# Designing a nanobody against a sunflower protein

A histidine, whose ring can both pack and form hydrogen bonds, sits among the helices and loops of this site. The target is the reverse transcriptase zinc-binding domain-containing protein of Helianthus annuus, possibly just one domain of it.

Target: MCLLCGEYEETSEHLFVGCHFAQTVWLVIEQWCKIPSMFAFSLRDILDHHNMIHGCKKKKKVFNAIAQVVLWSIWRMRNEVLYGRGSPNISKVIEEAKNMAYHWIKNRSRSLHWTWEEWCTFSMAM

Starting nanobody: DVQLVESGGGLVQPGGSLRLSCAASESISSDEYEAWYRQGPGEQRELVAVIDFGDTTAYADSVKGRFTISRDNAKNMVYLLMSNLRPEDTAVYYCNRDVRLPWGQGTQVTVSS

The predicted pose of the binder on its target:
Amino acid sequence: MCLLCGEYEETSEHLFVGCHFAQTVWLVIEQWCKIPSMFAFSLRDILDHHNMIHGCKKKKKVFNAIAQVVLWSIWRMRNEVLYGRGSPNISKVIEEAKNMAYHWIKNRSRSLHWTWEEWCTFSMAM
Amino acid sequence: DVQLVESGGGLVQPGGSLRLSCAASESISSDEYEAWYRQGPGEQRELVAVIDFGDTTAYADSVKGRFTISRDNAKNMVYLLMSNLRPEDTAVYYCNRDVRLPWGQGTQVTVSS
């Protein structure tokens, strides 16, 4: 049984995509990134979504990094619930994902000088 | 135990409008997202619209420009205004106002000629 929604069997497809917890996380992230809503019917669709983004290679790489961090943040939330360290919390997953993606991308690209404010509004130059 | 009650559904012709309401049995103090979902026959629940604690909204592409989610904290209500309805919008609609709350019974929306 899924620990985030309590309604369906936990599979990778349900936990990361089909669960209403995950659906809300992805819709909010997509709006923040200023990209079209995903028609994600599978985990593969999420992982390949960056190939459907119209824009420069940098925007595609940034979204790919964000998507990876979102998946990991959902997994961490599920584990926190499993081990009795919290209850399902969509806002926490989203804030964690934004924070982790910011640090990960900045550490991998020394030429990027995006401020936290620019990142939070997704207004940085790409 | 907080219970959610959806209302406002019905039978409507294509192009018509409906306003769905989501009541809670008690006040909800939540930093979580509130949302509307829908479920067609034999399908899984599909996210339709979400509103955050700062009244920022997001919509599935299939309903953008036609549906509006809103909140009235004084009345402890969340709404979904549906305009220009299509047969594809036929479903049972459910609200969720905190991920930890159980689903209500939903409200049926049927769009048919």

Every structure and outcome here is computed, and no binding has been measured. Numbering runs sequentially along each chain, without an antibody scheme.

The histidine is target H20, initially met by binder Y37, V99 and W103. Each variant edits the binder and is compared with the reference, the best design so far.

## 1. Y33Q/V50D

Y33 in CDR1 packs against target T24, V28, I90, S91 and I94, and V50 in CDR2 against target T24 and L27. What do polar replacements do?

Prediction: The variant binds more weakly in the model, which cannot place it reliably. Both edits probably suit this largely hydrophobic surface poorly, though their effects cannot be separated.

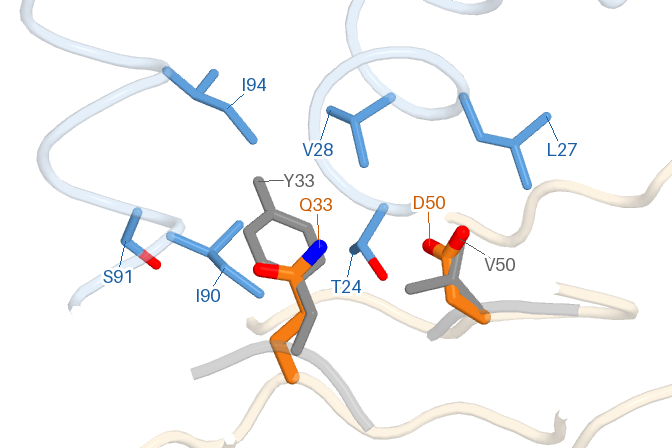
Y33Q/V50D overlaid on the reference pose, with old side chains gray, new ones orange and target residues, including T24, L27 and V28, blue. Each close-up shows one of several predicted models, with close polar atoms joined by dashes; the text counts only contacts that most of the models share.

## 2. T57Q/V99G

T57 in CDR2 makes a backbone hydrogen bond with target Q31, while V99 in CDR3 rests on target H20, F21 and P88. How does lengthening one and trimming the other fare?

Prediction: Computed binding goes up, and this becomes the reference. Q57 only grazes target Q31, and G99 target C5, H20 and F21. Binder D98 now packs on target I90, which binder E32 leaves. Glycine may let CDR3 settle differently, but neither edit is tested alone.

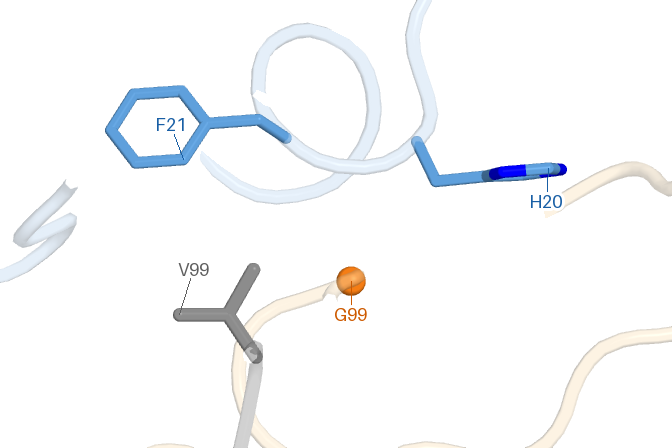
V99G near target H20 and F21, with the old binder overlaid on the new pose.

## 3. Y33F/L101S

Y33 lies against target T24, V28, I90 and S91, and L101 in CDR3 against target G6 and E7. What follows from removing a hydroxyl and shortening the leucine?

Prediction: The variant scores far below the reference, with no dependable pose. Phenylalanine keeps the ring, so the more drastic change to serine, which may give up packing, is the likelier cause.

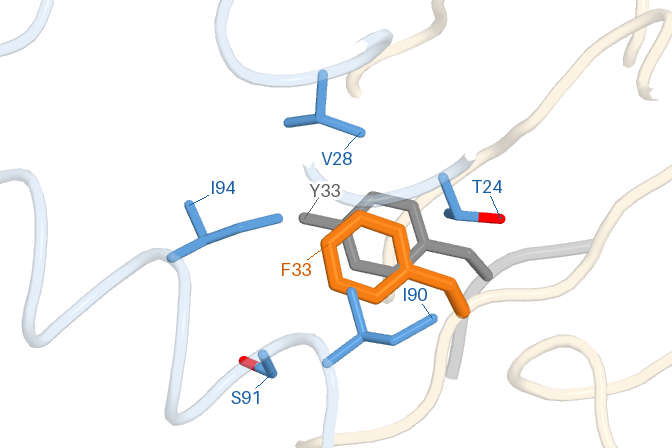
Y33F with target T24, V28, I90, S91 and I94.

## 4. Y59L/G99R

Y59 in CDR2 brushes target L27 and S37, and G99 brushes target C5, H20 and F21. How do leucine and arginine compare?

Prediction: Binding is much less likely, by the model, and the pose is uncertain. A long, charged arginine may not fit beside the target's rings, although Y59L could contribute.

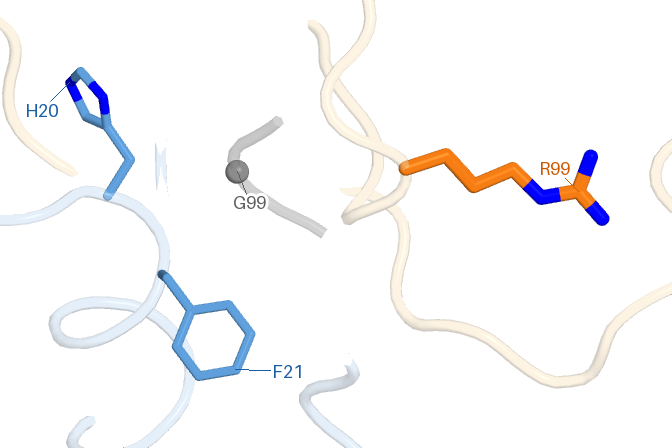
G99R near target H20 and F21, overlaid on the reference pose.

## 5. I28P

I28 in CDR1 has no lasting contact with the target. What does proline do here?

Prediction: This single edit outperforms the reference in silico and is carried forward. P28 makes no lasting contact either, so contacts do not explain the gain. Proline restricts the backbone and may steady the loop.

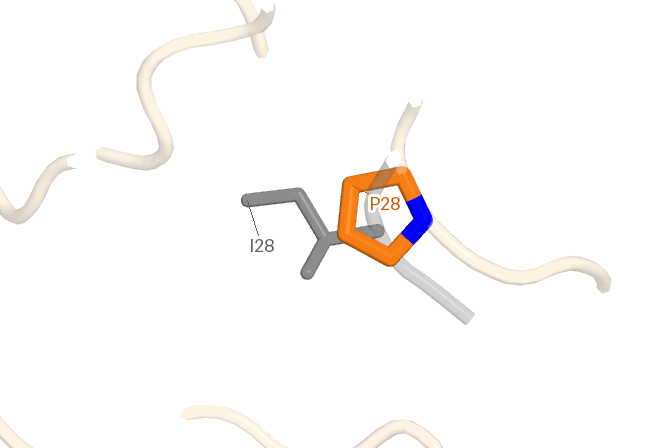
I28P, with no target residue close enough to draw.

## 6. Y59M/G99R

Y59 still skims target L27 and S37, and G99 skims target C5, H20, F21 and I90. What happens when methionine accompanies the arginine?

Prediction: Computed binding falls steeply, and no reliable pose emerges. G99R is shared with variant 4, which strengthens the inference that position 99 lacks room, though both variants also replace Y59.

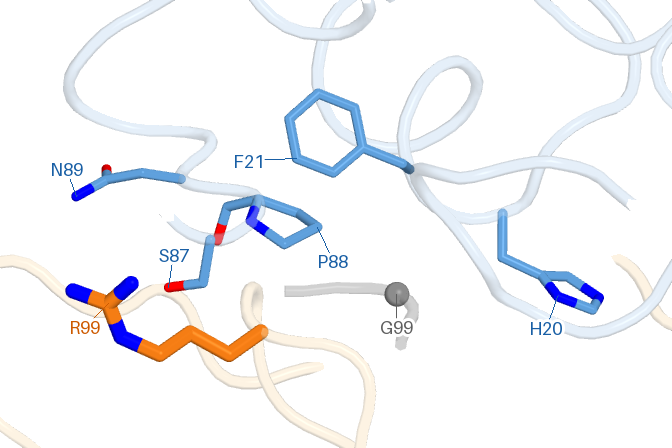
G99R near target H20, F21 and P88, overlaid on the reference pose.

## 7. Y33F/Y59K

Y33 packs against target V28, I90 and S91, while Y59 lightly touches target L27 and S37. What comes of pairing phenylalanine with lysine?

Prediction: The variant scores level with the reference, which stays. F33 keeps those contacts and adds target T24 and I94, while K59 grazes target L27. The hydroxyl at 33 seems dispensable, pointing further toward L101S as the problem in variant 3.

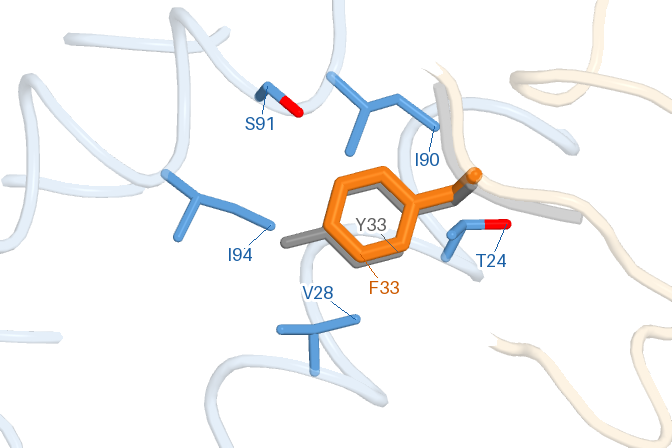
Y33F among target T24, V28, I90, S91 and I94.

## 8. A58I/L101H

A58 in CDR2 sits on target L27 and Q31, and L101 on target G6 and E7. How do isoleucine and histidine fare?

Prediction: Computed binding holds steady, and neither edit is kept. I58 also reaches target V28, and H101 hydrogen-bonds to the backbone of target G6. Losses elsewhere, including binder V50's packing on target L27, may offset these additions.

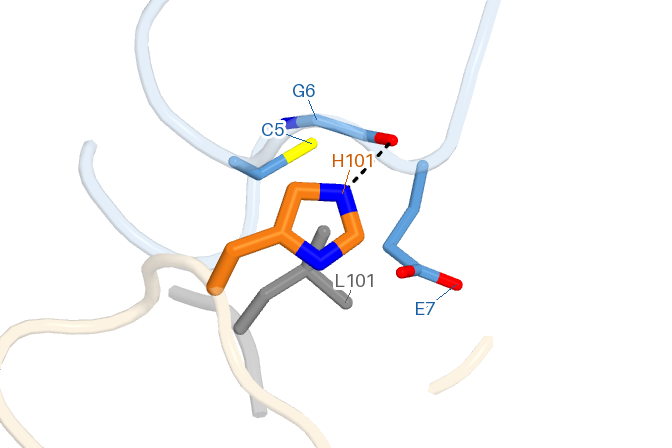
L101H beside target C5, G6 and E7.

## 9. E32D/Q57T/L101R

E32 in CDR1 has no steady partner, Q57 grazes target Q31, and L101 packs on target G6 and E7. What do these edits do together?

Prediction: Binding is about equally likely, by the model, so the reference stands. D32 and T57 behave like their predecessors. R101 forms a salt bridge with target E7 and bonds to the backbone of target G6, but binder W103 loses its packing on target E7. An exposed charge pair may gain little over contact with water.

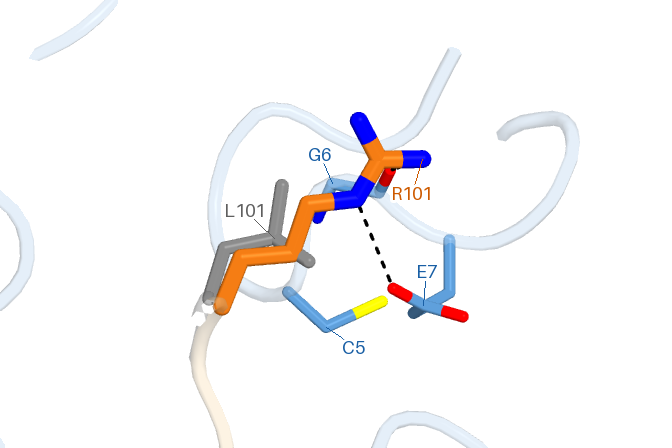
L101R beside target C5, G6 and E7.

## 10. Y33E/Y59S

Y33 rests on target V28, I90 and S91, and Y59 skims target L27 and S37. What happens when glutamate and serine replace the rings?

Prediction: The variant is predicted to bind far more weakly. E33 packs on target V28 and I94 but leaves I90 and S91, while S59 skims target L27. Since position 59 accepts lysine, a charge against the hydrophobic patch at 33 is the likelier cost.

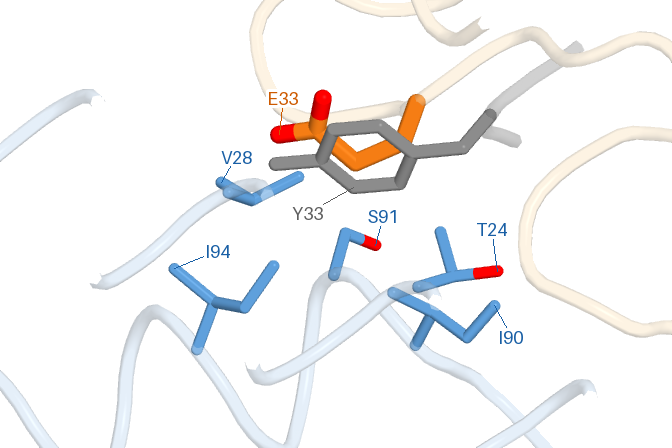
Y33E with target T24, V28, I90, S91 and I94.

## 11. R100Y

R100 in CDR3 packs on target P88 and hydrogen-bonds to its backbone. What does tyrosine change?

Prediction: The variant matches the reference in silico and is not kept. The pose shifts, with Y100 packing on target H20, F21 and I90 and hydrogen-bonding to H20 and the F21 backbone. Binder Y37 loses its bond to the target H20 backbone, so contacts seem to be traded rather than simply added.

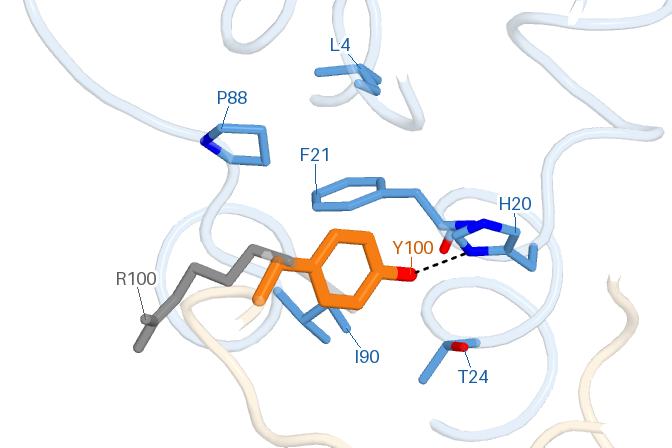
R100Y near target H20, F21 and I90, with the old binder overlaid on the new pose.

## 12. E32D/G54D/R100Y

E32 and CDR2's G54 lack steady partners, and R100 holds target P88. How does the tyrosine fare alongside new aspartates?

Prediction: The variant scores above the reference and replaces it. Y100 now packs on and hydrogen-bonds to target N89, D32 grazes target S91, and D54 makes no steady contact. Binder D98 gains a backbone-to-backbone bond with target I90, as it does in variant 11. R100Y alone is neutral, so the gain appears to need one or both aspartates, for reasons the contacts leave unclear.

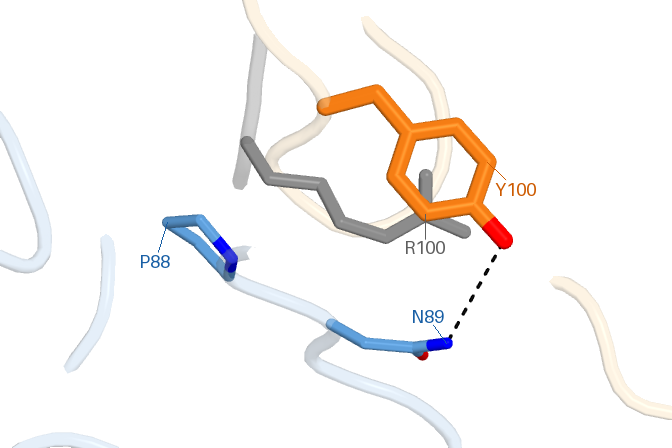
R100Y by target P88 and N89, with the old binder overlaid on the new pose.

## 13. F53G/A58L

F53 in CDR2 has no lasting target contact, and A58 packs on target L27 and Q31. What comes of shrinking one and enlarging the other?

Prediction: This variant is predicted to bind more tightly and becomes the reference. L58 extends to target V28, while G53 stays out of contact. Leucine may fill the hydrophobic surface better, but isoleucine reaches the same residues in variant 8 without a gain, so F53G may matter too.

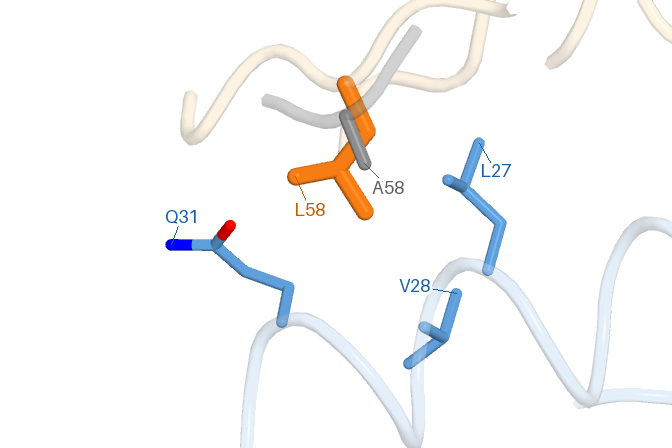
A58L against target L27, V28 and Q31.

## 14. Y33K/L101I

Y33 packs against target V28, S91 and I94, and L101 now against target C5 and P88. How do lysine and isoleucine compare?

Prediction: The variant underperforms heavily in silico, and its placement is unreliable. As with glutamine and glutamate, a polar end replaces the ring at 33, the probable cause, though L101I is not cleared.

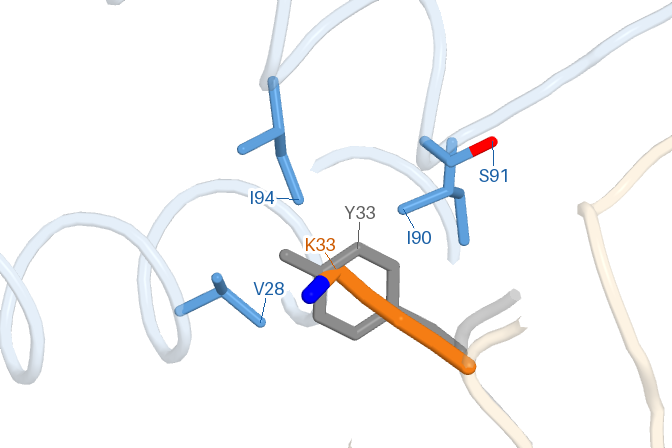
Y33K near target V28, I90, S91 and I94, overlaid on the reference pose.

## 15. D31S/Y100D

D31 in CDR1 lies near the like charge of target E95, and Y100 packs on target N89. What does relocating the acid do?

Prediction: Computed binding is essentially unchanged, and the reference stays. S31 brushes target S91 and E95, while D100 hydrogen-bonds to target S87. Any relief from repulsion may be small, or cancelled by lost packing.

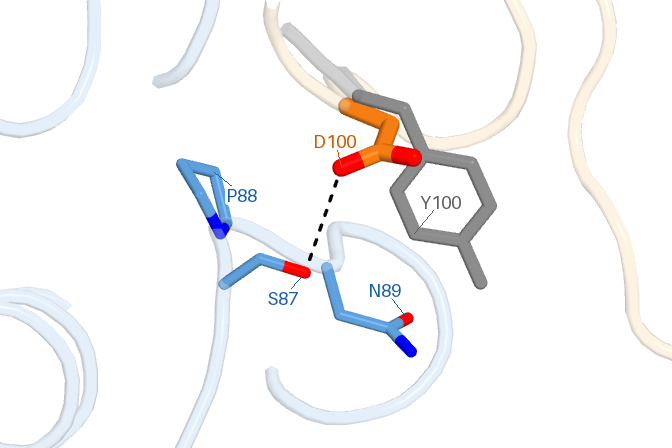
Y100D with target S87, P88 and N89.

## 16. L58F/Y59F

L58 covers target L27, V28 and Q31, and Y59 grazes target L27. What does phenylalanine do at both positions?

Prediction: The variant ties with the reference in silico and is set aside. Both residues keep the same partners, suggesting that this surface accepts either leucine or a ring at 58.

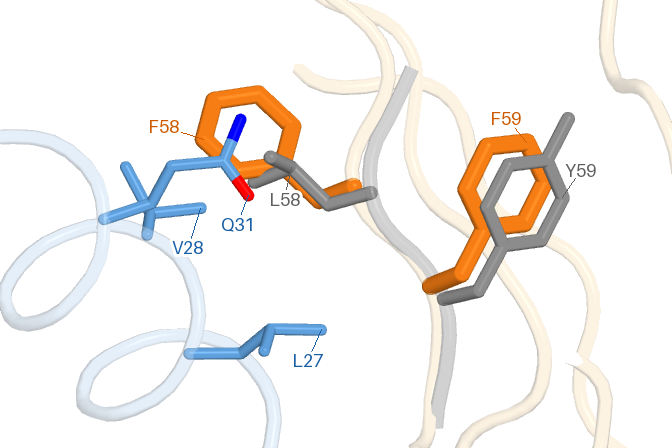
L58F/Y59F beside target L27, V28 and Q31.

## 17. D31E/Y100D

D31 sits close to target E95, and Y100 rests on target N89. How do a longer acid and an added one fare?

Prediction: The variant scores alongside the reference, which remains. E31 packs on target E95 despite their like charges, and D100 just touches target S87 and P88. With variant 15, this suggests that both positions are permissive.

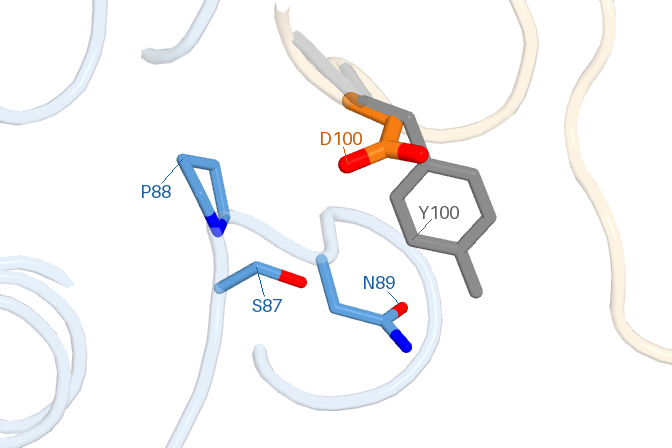
Y100D near target S87, P88 and N89.

## 18. V50L/Y59N

V50 lightly touches target T24, L27 and V28, and Y59 skims target L27. What do leucine and asparagine change?

Prediction: Computed binding goes down, so neither edit is kept. L50 packs on target V28, N59 loses steady contact, and binder D98 loses its hydrogen bond and packing with target S91. The larger leucine may nudge the binder out of position, but Y59N could share responsibility.

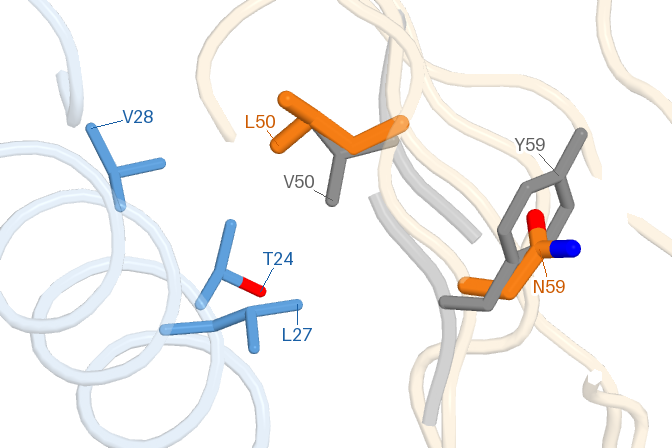
V50L/Y59N with target T24, L27 and V28.

## What this target wants

The best design is variant 13, carrying I28P/E32D/F53G/G54D/T57Q/A58L/V99G/R100Y. It scores far above the starting nanobody, with a confidently modelled interface.

Final nanobody: DVQLVESGGGLVQPGGSLRLSCAASESPSSDDYEAWYRQGPGEQRELVAVIDGDDTQLYADSVKGRFTISRDNAKNMVYLLMSNLRPEDTAVYYCNRDGYLPWGQGTQVTVSS

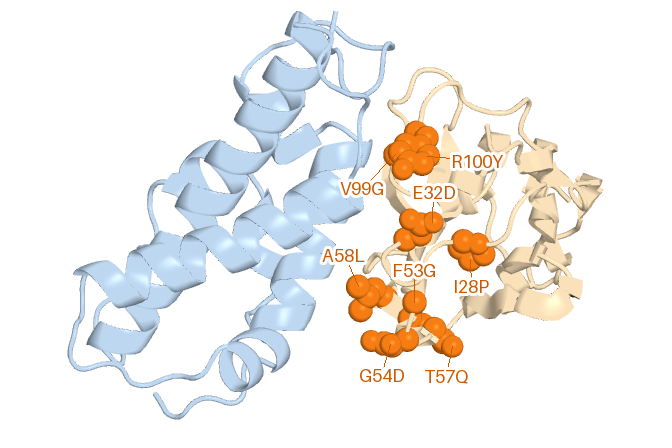
The final complex, with the target pale blue, the binder pale orange and side chains that differ from the start as orange spheres.

The predictions favor hydrophobic cover for target L27, V28 and I94: an aromatic ring at binder position 33, framework L47, and leucine or phenylalanine at 58. They also favor proline at 28, away from the interface.

Unedited residues carry much of the modelled interface. Binder Y37 and W103 pack on target H20, R45 forms a salt bridge with target E7, Q44 bonds to target Y8 and H14, and D98 bonds to target I90 and S91.

Binder positions 31 and 100 appear tolerant, and 101 accepts leucine, histidine or arginine. On evidence from combined edits, the predictions favor keeping glycine at 99 and valine at 50, and avoiding polar or charged residues at 33, arginine at 99 and serine at 101.